# Designing a nanobody against Cmr5

The target is the bacterial CRISPR type III-B/RAMP module-associated protein Cmr5, or one domain of it.

Target sequence: MRTLKQEYATTAFRFVEEVRDKKFKKEYLSRVKKLPSMITHNGLLTTLTFLYSKAKGDLENKADGVILRQLVEFLSDNEENVEGFIRKLAEETDFKKLLLYTKRALQLSQWLKRIAEGTLEEETSNAN

Starting nanobody sequence: QVQLVESGGGLVQAGASLRLSCAASGSFDGILVLGKGWYRQAPGKQRELVAAITDSIGKTNYADSVKGRFTISRDRAKNMVYLQMNSLKPEDTAVYYCNFVIVEDDEVKHSWGQGTQVTVSS

Predicted structure:
Amino acid sequence: MRTLKQEYATTAFRFVEEVRDKKFKKEYLSRVKKLPSMITHNGLLTTLTFLYSKAKGDLENKADGVILRQLVEFLSDNEENVEGFIRKLAEETDFKKLLLYTKRALQLSQWLKRIAEGTLEEETSNAN
Amino acid sequence: QVQLVESGGGLVQAGASLRLSCAASGSFDGILVLGKGWYRQAPGKQRELVAAITDSIGKTNYADSVKGRFTISRDRAKNMVYLQMNSLKPEDTAVYYCNFVIVEDDEVKHSWGQGTQVTVSS
Repeated sequence: MRTLKQEYATTAFRFVEEVRDKKFKKEYLSRVKKLPSMITHNGLLTTLTFLYSKAKGDLENKADGVILRQLVEFLSDNEENVEGFIRKLAEETDFKKLLLYTKRALQLSQWLKRIAEGTLEEETSNAN
Repeated sequence: QVQLVESGGGLVQAGASLRLSCAASGSFDGILVLGKGWYRQAPGKQRELVAAITDSIGKTNYADSVKGRFTISRDRAKNMVYLQMNSLKPEDTAVYYCNFVIVEDDEVKHSWGQGTQVTVSS
């Protein structure tokens, strides 16, 4: 049985590996490095709607669209599309539910940043 | 802590096959393995990714130069990773390094082996 930390880390690694061979991987890296701060300072709903506007309907071949799809996949347990989940958050009045979504998104975003920096920047190691 | 040892390198002729193995030993207590891979470094060049595999679901990535010729696989229970190298070319000559991507103390780290020499002659 995986702990919550293990679930965040393995999910984030899977998501980062999806873009390793993509032309937009540098844009993905740049955005995920900022993602924790975006969620912390602007909130989850604002962050998702920003990514939605940048994606312009492309959830597969644009960095911000892929990030949006990945966040929604995780937060909704793959039960909602992007538009549906954004609407669900916008209409949610239970502060405890909103806080839980935000905490989960922040944890995942921190792991996305850590892993993307460790894998997408591909630096020569001095370890032998 | 975690120690990686490669084996299976050697001198072969072009067109031959080799199978590299990497065994992990030491304590995995408090360590989560995210992924495994093979890198290579030829003289005068930077270390480059050859193949990688996600530990949980087994999704693979390959350098373009080895697609269709090399196959990565892993054994999760034994903490091993393998590289089957077919149709070897002189350009594949390099020191091959095993790599594990791990989480330890909430930090993403790379564990590296010492390397195994692969030399392909024409």

All structures here are computer models, and the effects on binding are predicted from them, not measured.

1. Problem: What happens when the nanobody takes Gly35→Ala in CDR1 and Ser56→Gly in CDR2? Solution: Predicted affinity decreases. Gly35 originally grazes target Phe13, and Ser56 grazes target Arg2. The variant cannot be placed reliably, so its contacts offer no explanation, although moving a glycine can change which shapes a loop adopts. The starting design stays.

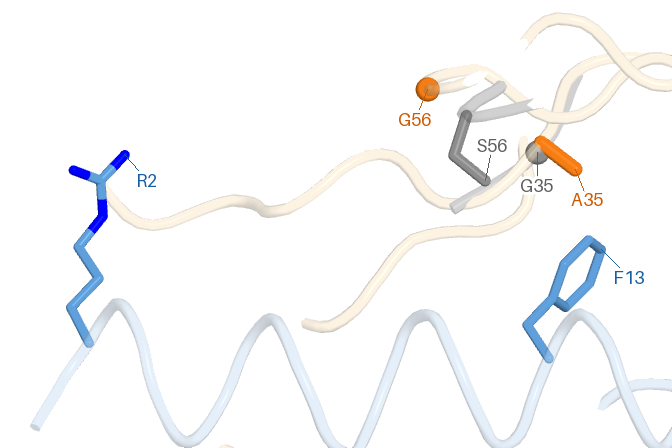
Gly35→Ala and Ser56→Gly, with old side chains in gray, new ones in orange, and target Arg2 and Phe13 in blue. Throughout, dashed lines are the polar contacts of just the one model drawn; a bond that most other predictions lack is treated as absent in the text.

2. Problem: How does Leu32→Thr in CDR1 affect binding? Solution: Predicted affinity is essentially unchanged. Leucine rests against target Gln6, whereas the smaller, more polar threonine hardly reaches it, suggesting that this contact contributes little. Leu32 is retained.

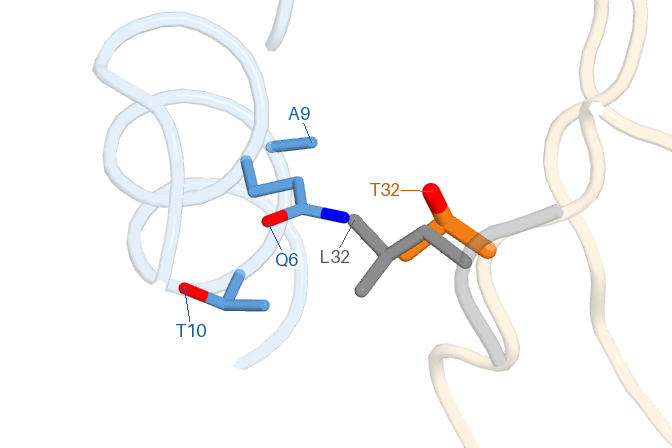
Leu32→Thr beside target Gln6, Ala9 and Thr10.

3. Problem: What follows from Leu34→Phe in CDR1 with Asn61→Thr in CDR2? Solution: The pair is predicted to impair binding. Leu34 nestles among target Ala9, Thr10, Phe13 and Ile115, while Asn61 only brushes target Glu17, Arg20 and Asp21. No dependable binding geometry emerges for the variant. A rigid ring may fit leucine's largely nonpolar site poorly, but the substitutions cannot be judged separately. Both are dropped.

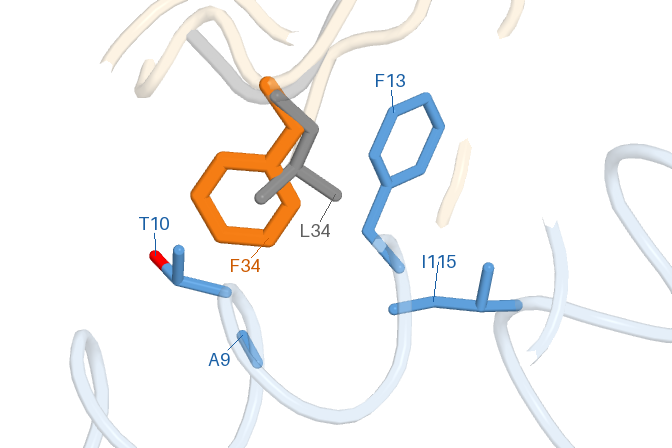
Leu34→Phe among target Ala9, Thr10, Phe13 and Ile115.

4. Problem: How does a design with Leu32→Ile in CDR1 and His110→Arg in CDR3 fare? Solution: Predicted affinity increases. Ile32 keeps the contact with target Gln6. Position 110 trades a hydrogen bond to the backbone of target Gly118 for a salt bridge with target Glu122, which suits arginine's long, positive side chain. Elsewhere, packing is lost between binder Thr54 and target Glu17, and between binder Asp106 and target Lys5. Either substitution could supply the gain, and both enter the best design so far.

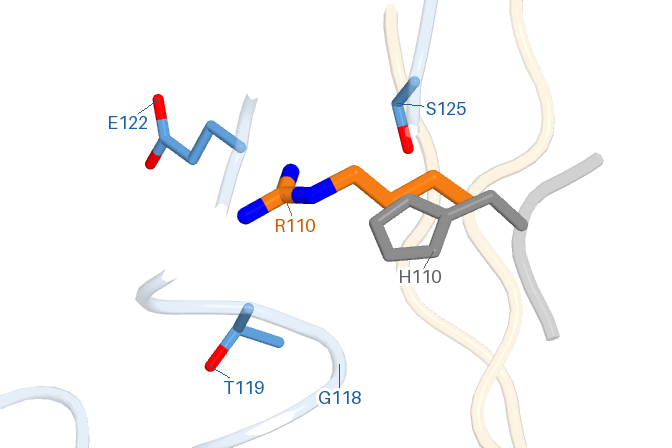
His110→Arg near target Gly118, Thr119, Glu122 and Ser125.

5. Problem: What does Arg110→Ser do at that same CDR3 position? Solution: It is expected to reduce affinity sharply. Arginine pairs with target Glu122, but the serine design has no trustworthy placement. A short, neutral side chain probably cannot span the gap to this part of the target. Arg110 stays.

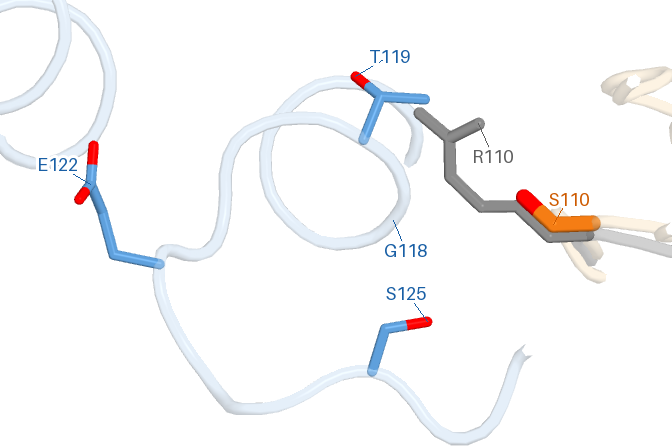
Arg110→Ser with target Gly118, Thr119, Glu122 and Ser125.

6. Problem: What about Val101→Ile together with Arg110→His, both in CDR3? Solution: These are predicted to strengthen binding. Ile101 keeps valine's contact with target Phe13 and, being one carbon larger, also reaches target Thr119. His110 gives up the salt bridge but still lies against target Glu122 and regains the hydrogen bond to the target's Gly118 backbone. Fuller packing at 101 is a plausible cause, though it is not tested alone. The best design so far now differs from the start by Ile32 and Ile101.

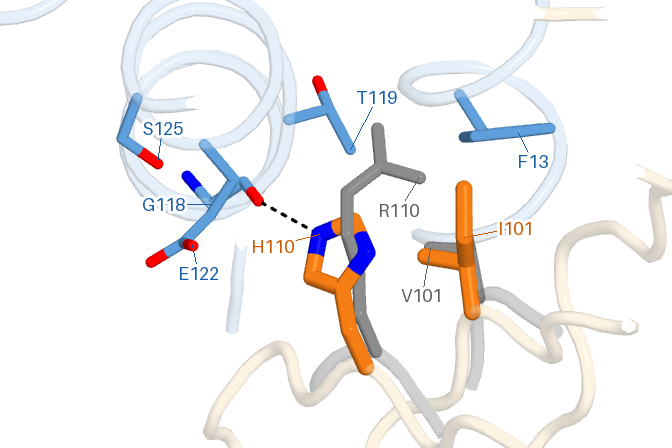
Arg110→His and Val101→Ile with target Phe13, Gly118, Thr119 and Glu122.

7. Problem: How does binding respond to Gly35→Ile in CDR1? Solution: Predicted affinity decreases greatly. Glycine only skims target Phe13, and with isoleucine the complex cannot be modelled confidently. Along with the earlier alanine design, this suggests that position 35 has little room for a side chain or needs glycine's backbone freedom. Gly35 remains.

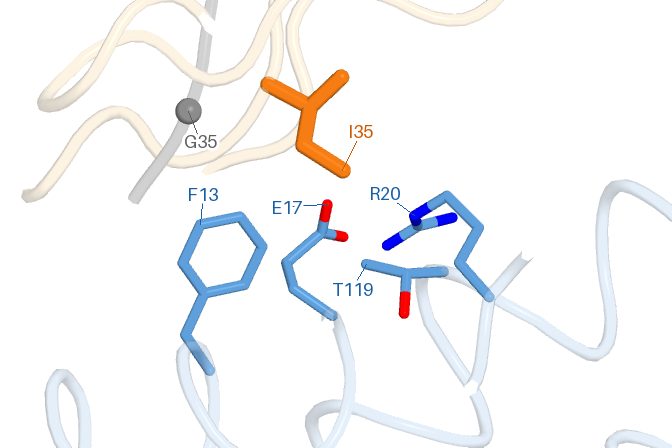
Gly35→Ile near target Phe13, Glu17, Arg20 and Thr119.

8. Problem: What is the effect of Asp106→Gln in CDR3? Solution: It is predicted to weaken binding substantially. Aspartate forms a salt bridge with target Lys5, whereas neutral glutamine makes only glancing contact with target Lys5, Trp111 and Arg114. With two basic target residues nearby, the negative charge appears important. Asp106 is kept.

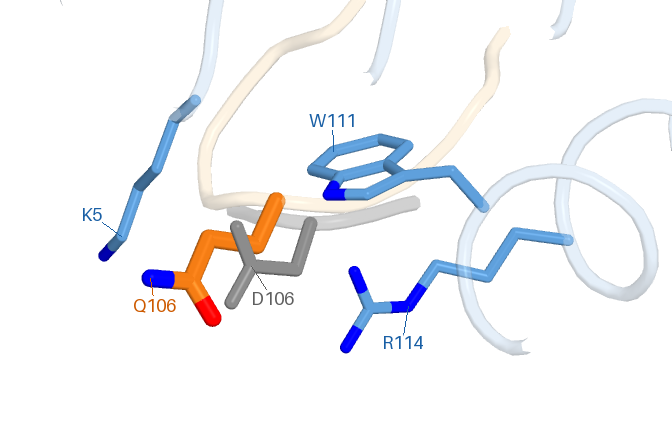
Asp106→Gln beside target Lys5, Trp111 and Arg114.

9. Problem: What happens with Ile101→Glu in CDR3? Solution: This substitution is expected to reduce affinity markedly. Isoleucine sits against target Phe13 and Thr119, while the glutamate variant's position on the target is uncertain. Burying a carboxylate there would probably strip away its water without supplying a partner charge. Ile101 stays.

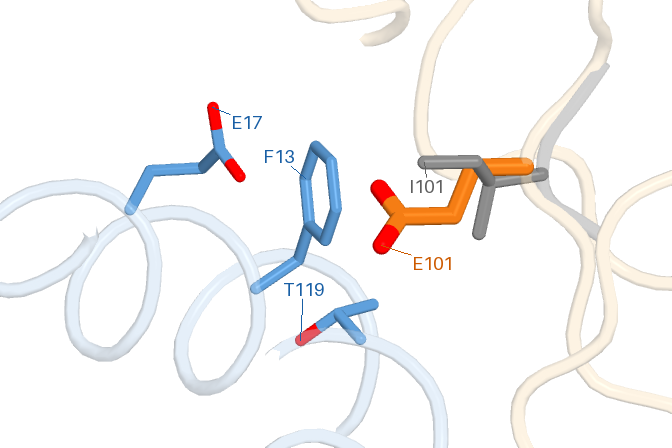
Ile101→Glu laid onto the earlier design's pose, with target Phe13, Glu17 and Thr119.

10. Problem: How does Ser56→Lys in CDR2 fare? Solution: It is predicted to impair binding severely. The small serine fits against target Thr10, but lysine finds no lasting partner on the target. Its length or positive charge may be unsuitable at such close quarters. Ser56 is retained.

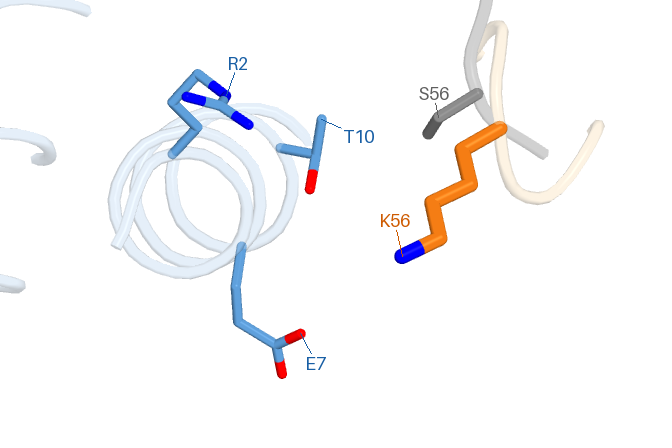
Ser56→Lys near target Arg2, Glu7 and Thr10.

11. Problem: What do Ile57→Trp and Asn61→Tyr do together in CDR2? Solution: Predicted affinity decreases steeply. Trp57 preserves isoleucine's contact with target Arg14 and adds target Phe13. Tyr61 brushes target Arg20, as asparagine does, and also target Glu17. These contacts do not explain the loss, though two bulky rings might strain the loop. Neither is carried forward.

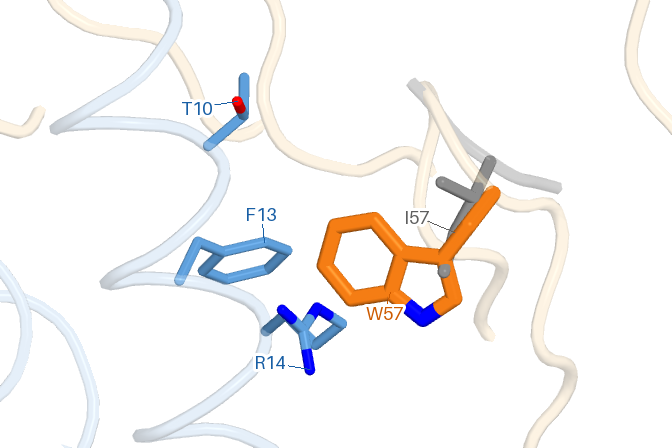
Ile57→Trp with target Thr10, Phe13 and Arg14.

12. Problem: What results from Ile101→Arg in CDR3? Solution: Arginine is predicted to weaken binding greatly. Isoleucine's fit against target Phe13 and Thr119 gives way to a complex with no reliable arrangement. Since both charges fare badly here, the site probably prefers a compact nonpolar side chain. Ile101 again stays.

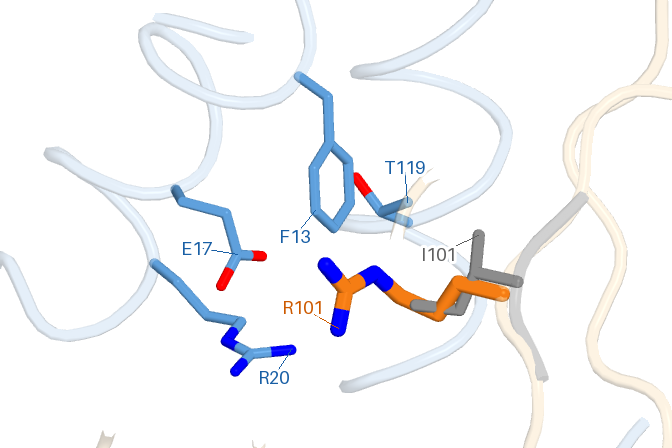
Ile101→Arg superimposed on the earlier design's pose, with target Phe13, Glu17, Arg20 and Thr119.

13. Problem: How does Thr54→Ile in CDR2 affect binding? Solution: It is expected to enhance affinity. In the preceding best design, threonine lies against target Phe13 alone, whereas isoleucine also reaches target Glu17. It keeps threonine's branched shape but replaces the hydroxyl with an ethyl group, which probably covers this helix face better. The gain comes even though binder Val108 loses its packing against target Arg14. Ile54 joins the best design so far.

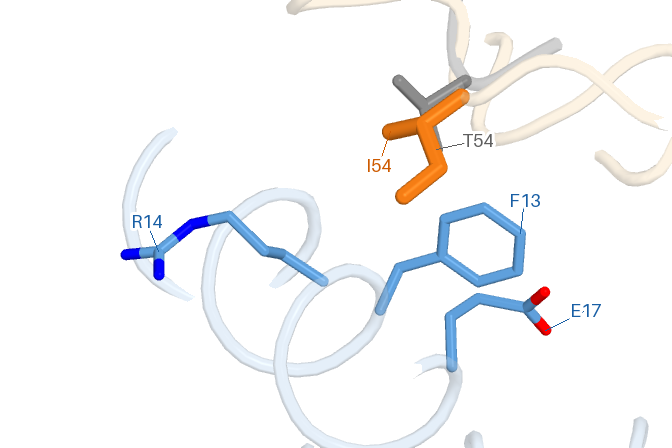
Thr54→Ile beside target Phe13, Arg14 and Glu17.

14. Problem: What follows from Val103→Thr with Asp106→Leu in CDR3? Solution: The pair is predicted to impair binding heavily. Thr103 rests on target Trp111 as valine does, while Leu106 meets that same ring in place of a salt bridge to target Lys5. The lost charge is a likely cause, given the glutamine result at 106, but added polarity at 103 may contribute. Both are discarded.

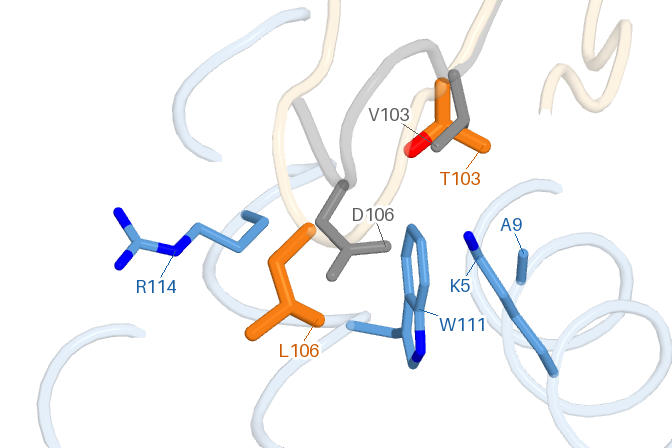
Asp106→Leu and Val103→Thr with target Lys5, Ala9, Trp111 and Arg114.

15. Problem: What happens when Leu34→Asp in CDR1 accompanies Ile54→Leu in CDR2? Solution: Predicted affinity decreases by a wide margin. Beforehand, Leu34 contacts target Ala9, Thr10, Phe13 and Ile115, and Ile54 contacts target Phe13 and Glu17. Afterward, the nanobody has no convincing placement. A charge in Leu34's mostly hydrophobic site is probably costly, although altered branching at 54 could also matter. Leu34 and Ile54 remain.

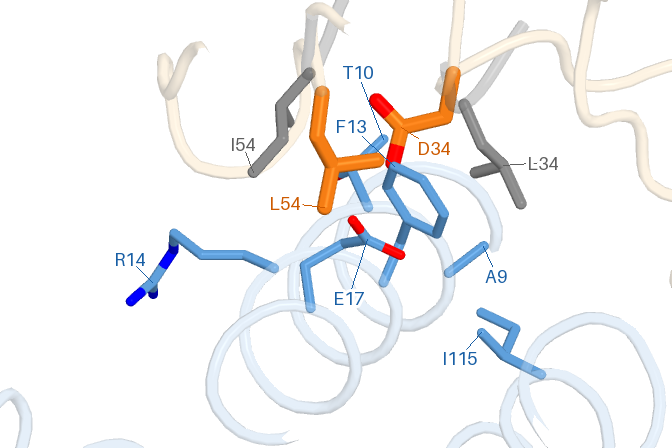
Leu34→Asp and Ile54→Leu laid onto the earlier design's pose, with target Ala9, Thr10, Phe13, Glu17 and Ile115.

16. Problem: How does a design with Ser56→Tyr in CDR2 and Val103→Ser in CDR3 fare? Solution: The combination is expected to reduce affinity strongly. Ser56 touches target Thr10 and Val103 leans on target Trp111, but the variant's contacts cannot be assigned with confidence. Tyrosine may crowd the first site, and serine may offer too little nonpolar surface at the second. Neither is adopted.

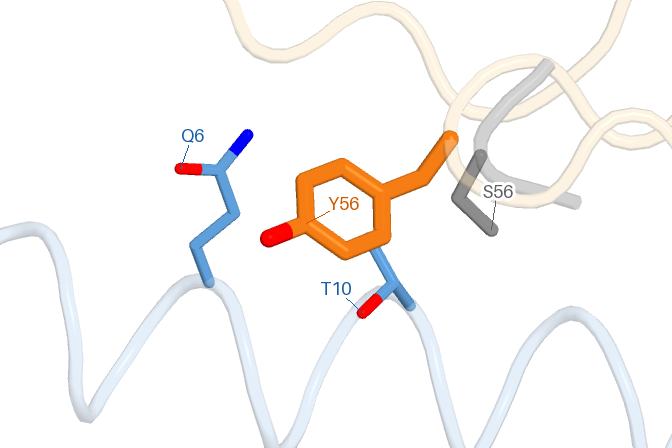
Ser56→Tyr near target Gln6 and Thr10.

17. Problem: What is the effect of Ile32→Tyr in CDR1 with His110→Arg in CDR3? Solution: Together they are predicted to weaken binding. Ile32 at this stage contacts target Lys5 and Gln6, while tyrosine keeps only Gln6. Arg110 exchanges the hydrogen bond to target Gly118 for packing and a salt bridge with target Glu122, but also approaches the like-charged target Arg20. Binder Asp106 gains packing against target Lys5, and binder Ser56 loses it against target Thr10. Repulsion may contribute, yet Arg110 also appears in an earlier improved design, so it cannot simply take the blame. Both substitutions are dropped.

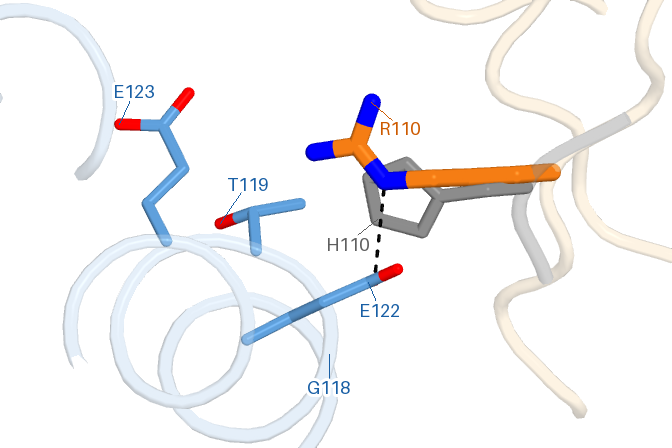
His110→Arg with target Gly118, Thr119, Glu122 and Glu123.

The best design overall is design 13, which carries Leu32→Ile, Thr54→Ile and Val101→Ile. Its interface is modelled with confidence, and it is predicted to bind far better than the starting nanobody.

Final sequence: QVQLVESGGGLVQAGASLRLSCAASGSFDGIIVLGKGWYRQAPGKQRELVAAIIDSIGKTNYADSVKGRFTISRDRAKNMVYLQMNSLKPEDTAVYYCNFIIVEDDEVKHSWGQGTQVTVSS

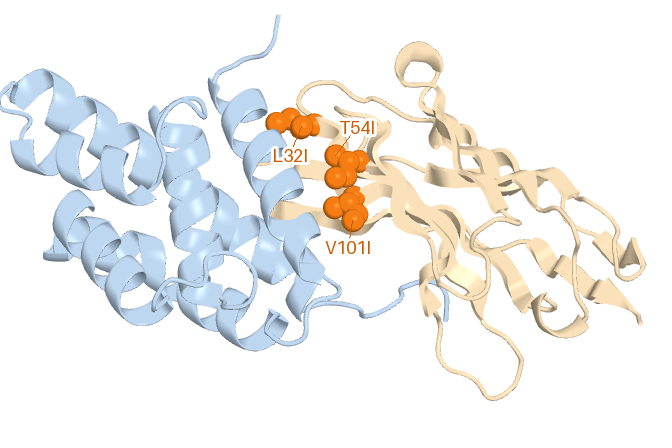
The final complex, with the target in pale blue, the binder in pale orange, and side chains that differ from the start as orange spheres.

The predictions favor a binder that surrounds target Phe13 with medium-sized aliphatic side chains: Leu34, Ile54 and Ile101. Further nonpolar contacts extend this patch, with binder Val103 on target Trp111, Val108 on target Ile115 and Gly118, Ile57 on target Arg14, and Ile32 on target Lys5 and Gln6. Among polar contacts, they favor a negative Asp106 facing target Lys5, and a side chain at 110 able to reach target Gly118 or Glu122, as histidine and arginine do. In the final model, binder Asn61 also hydrogen-bonds to target Asp21, and framework Trp112 rests against target Ser125 and Asn126.

The same predictions argue against charge at binder position 101, loss of the acid at 106, serine at 110, and large side chains at 35 or 56. Replacing Leu34, making 103 polar, and putting aromatic rings at 57 and 61 also look unfavorable, though that evidence comes only from paired substitutions.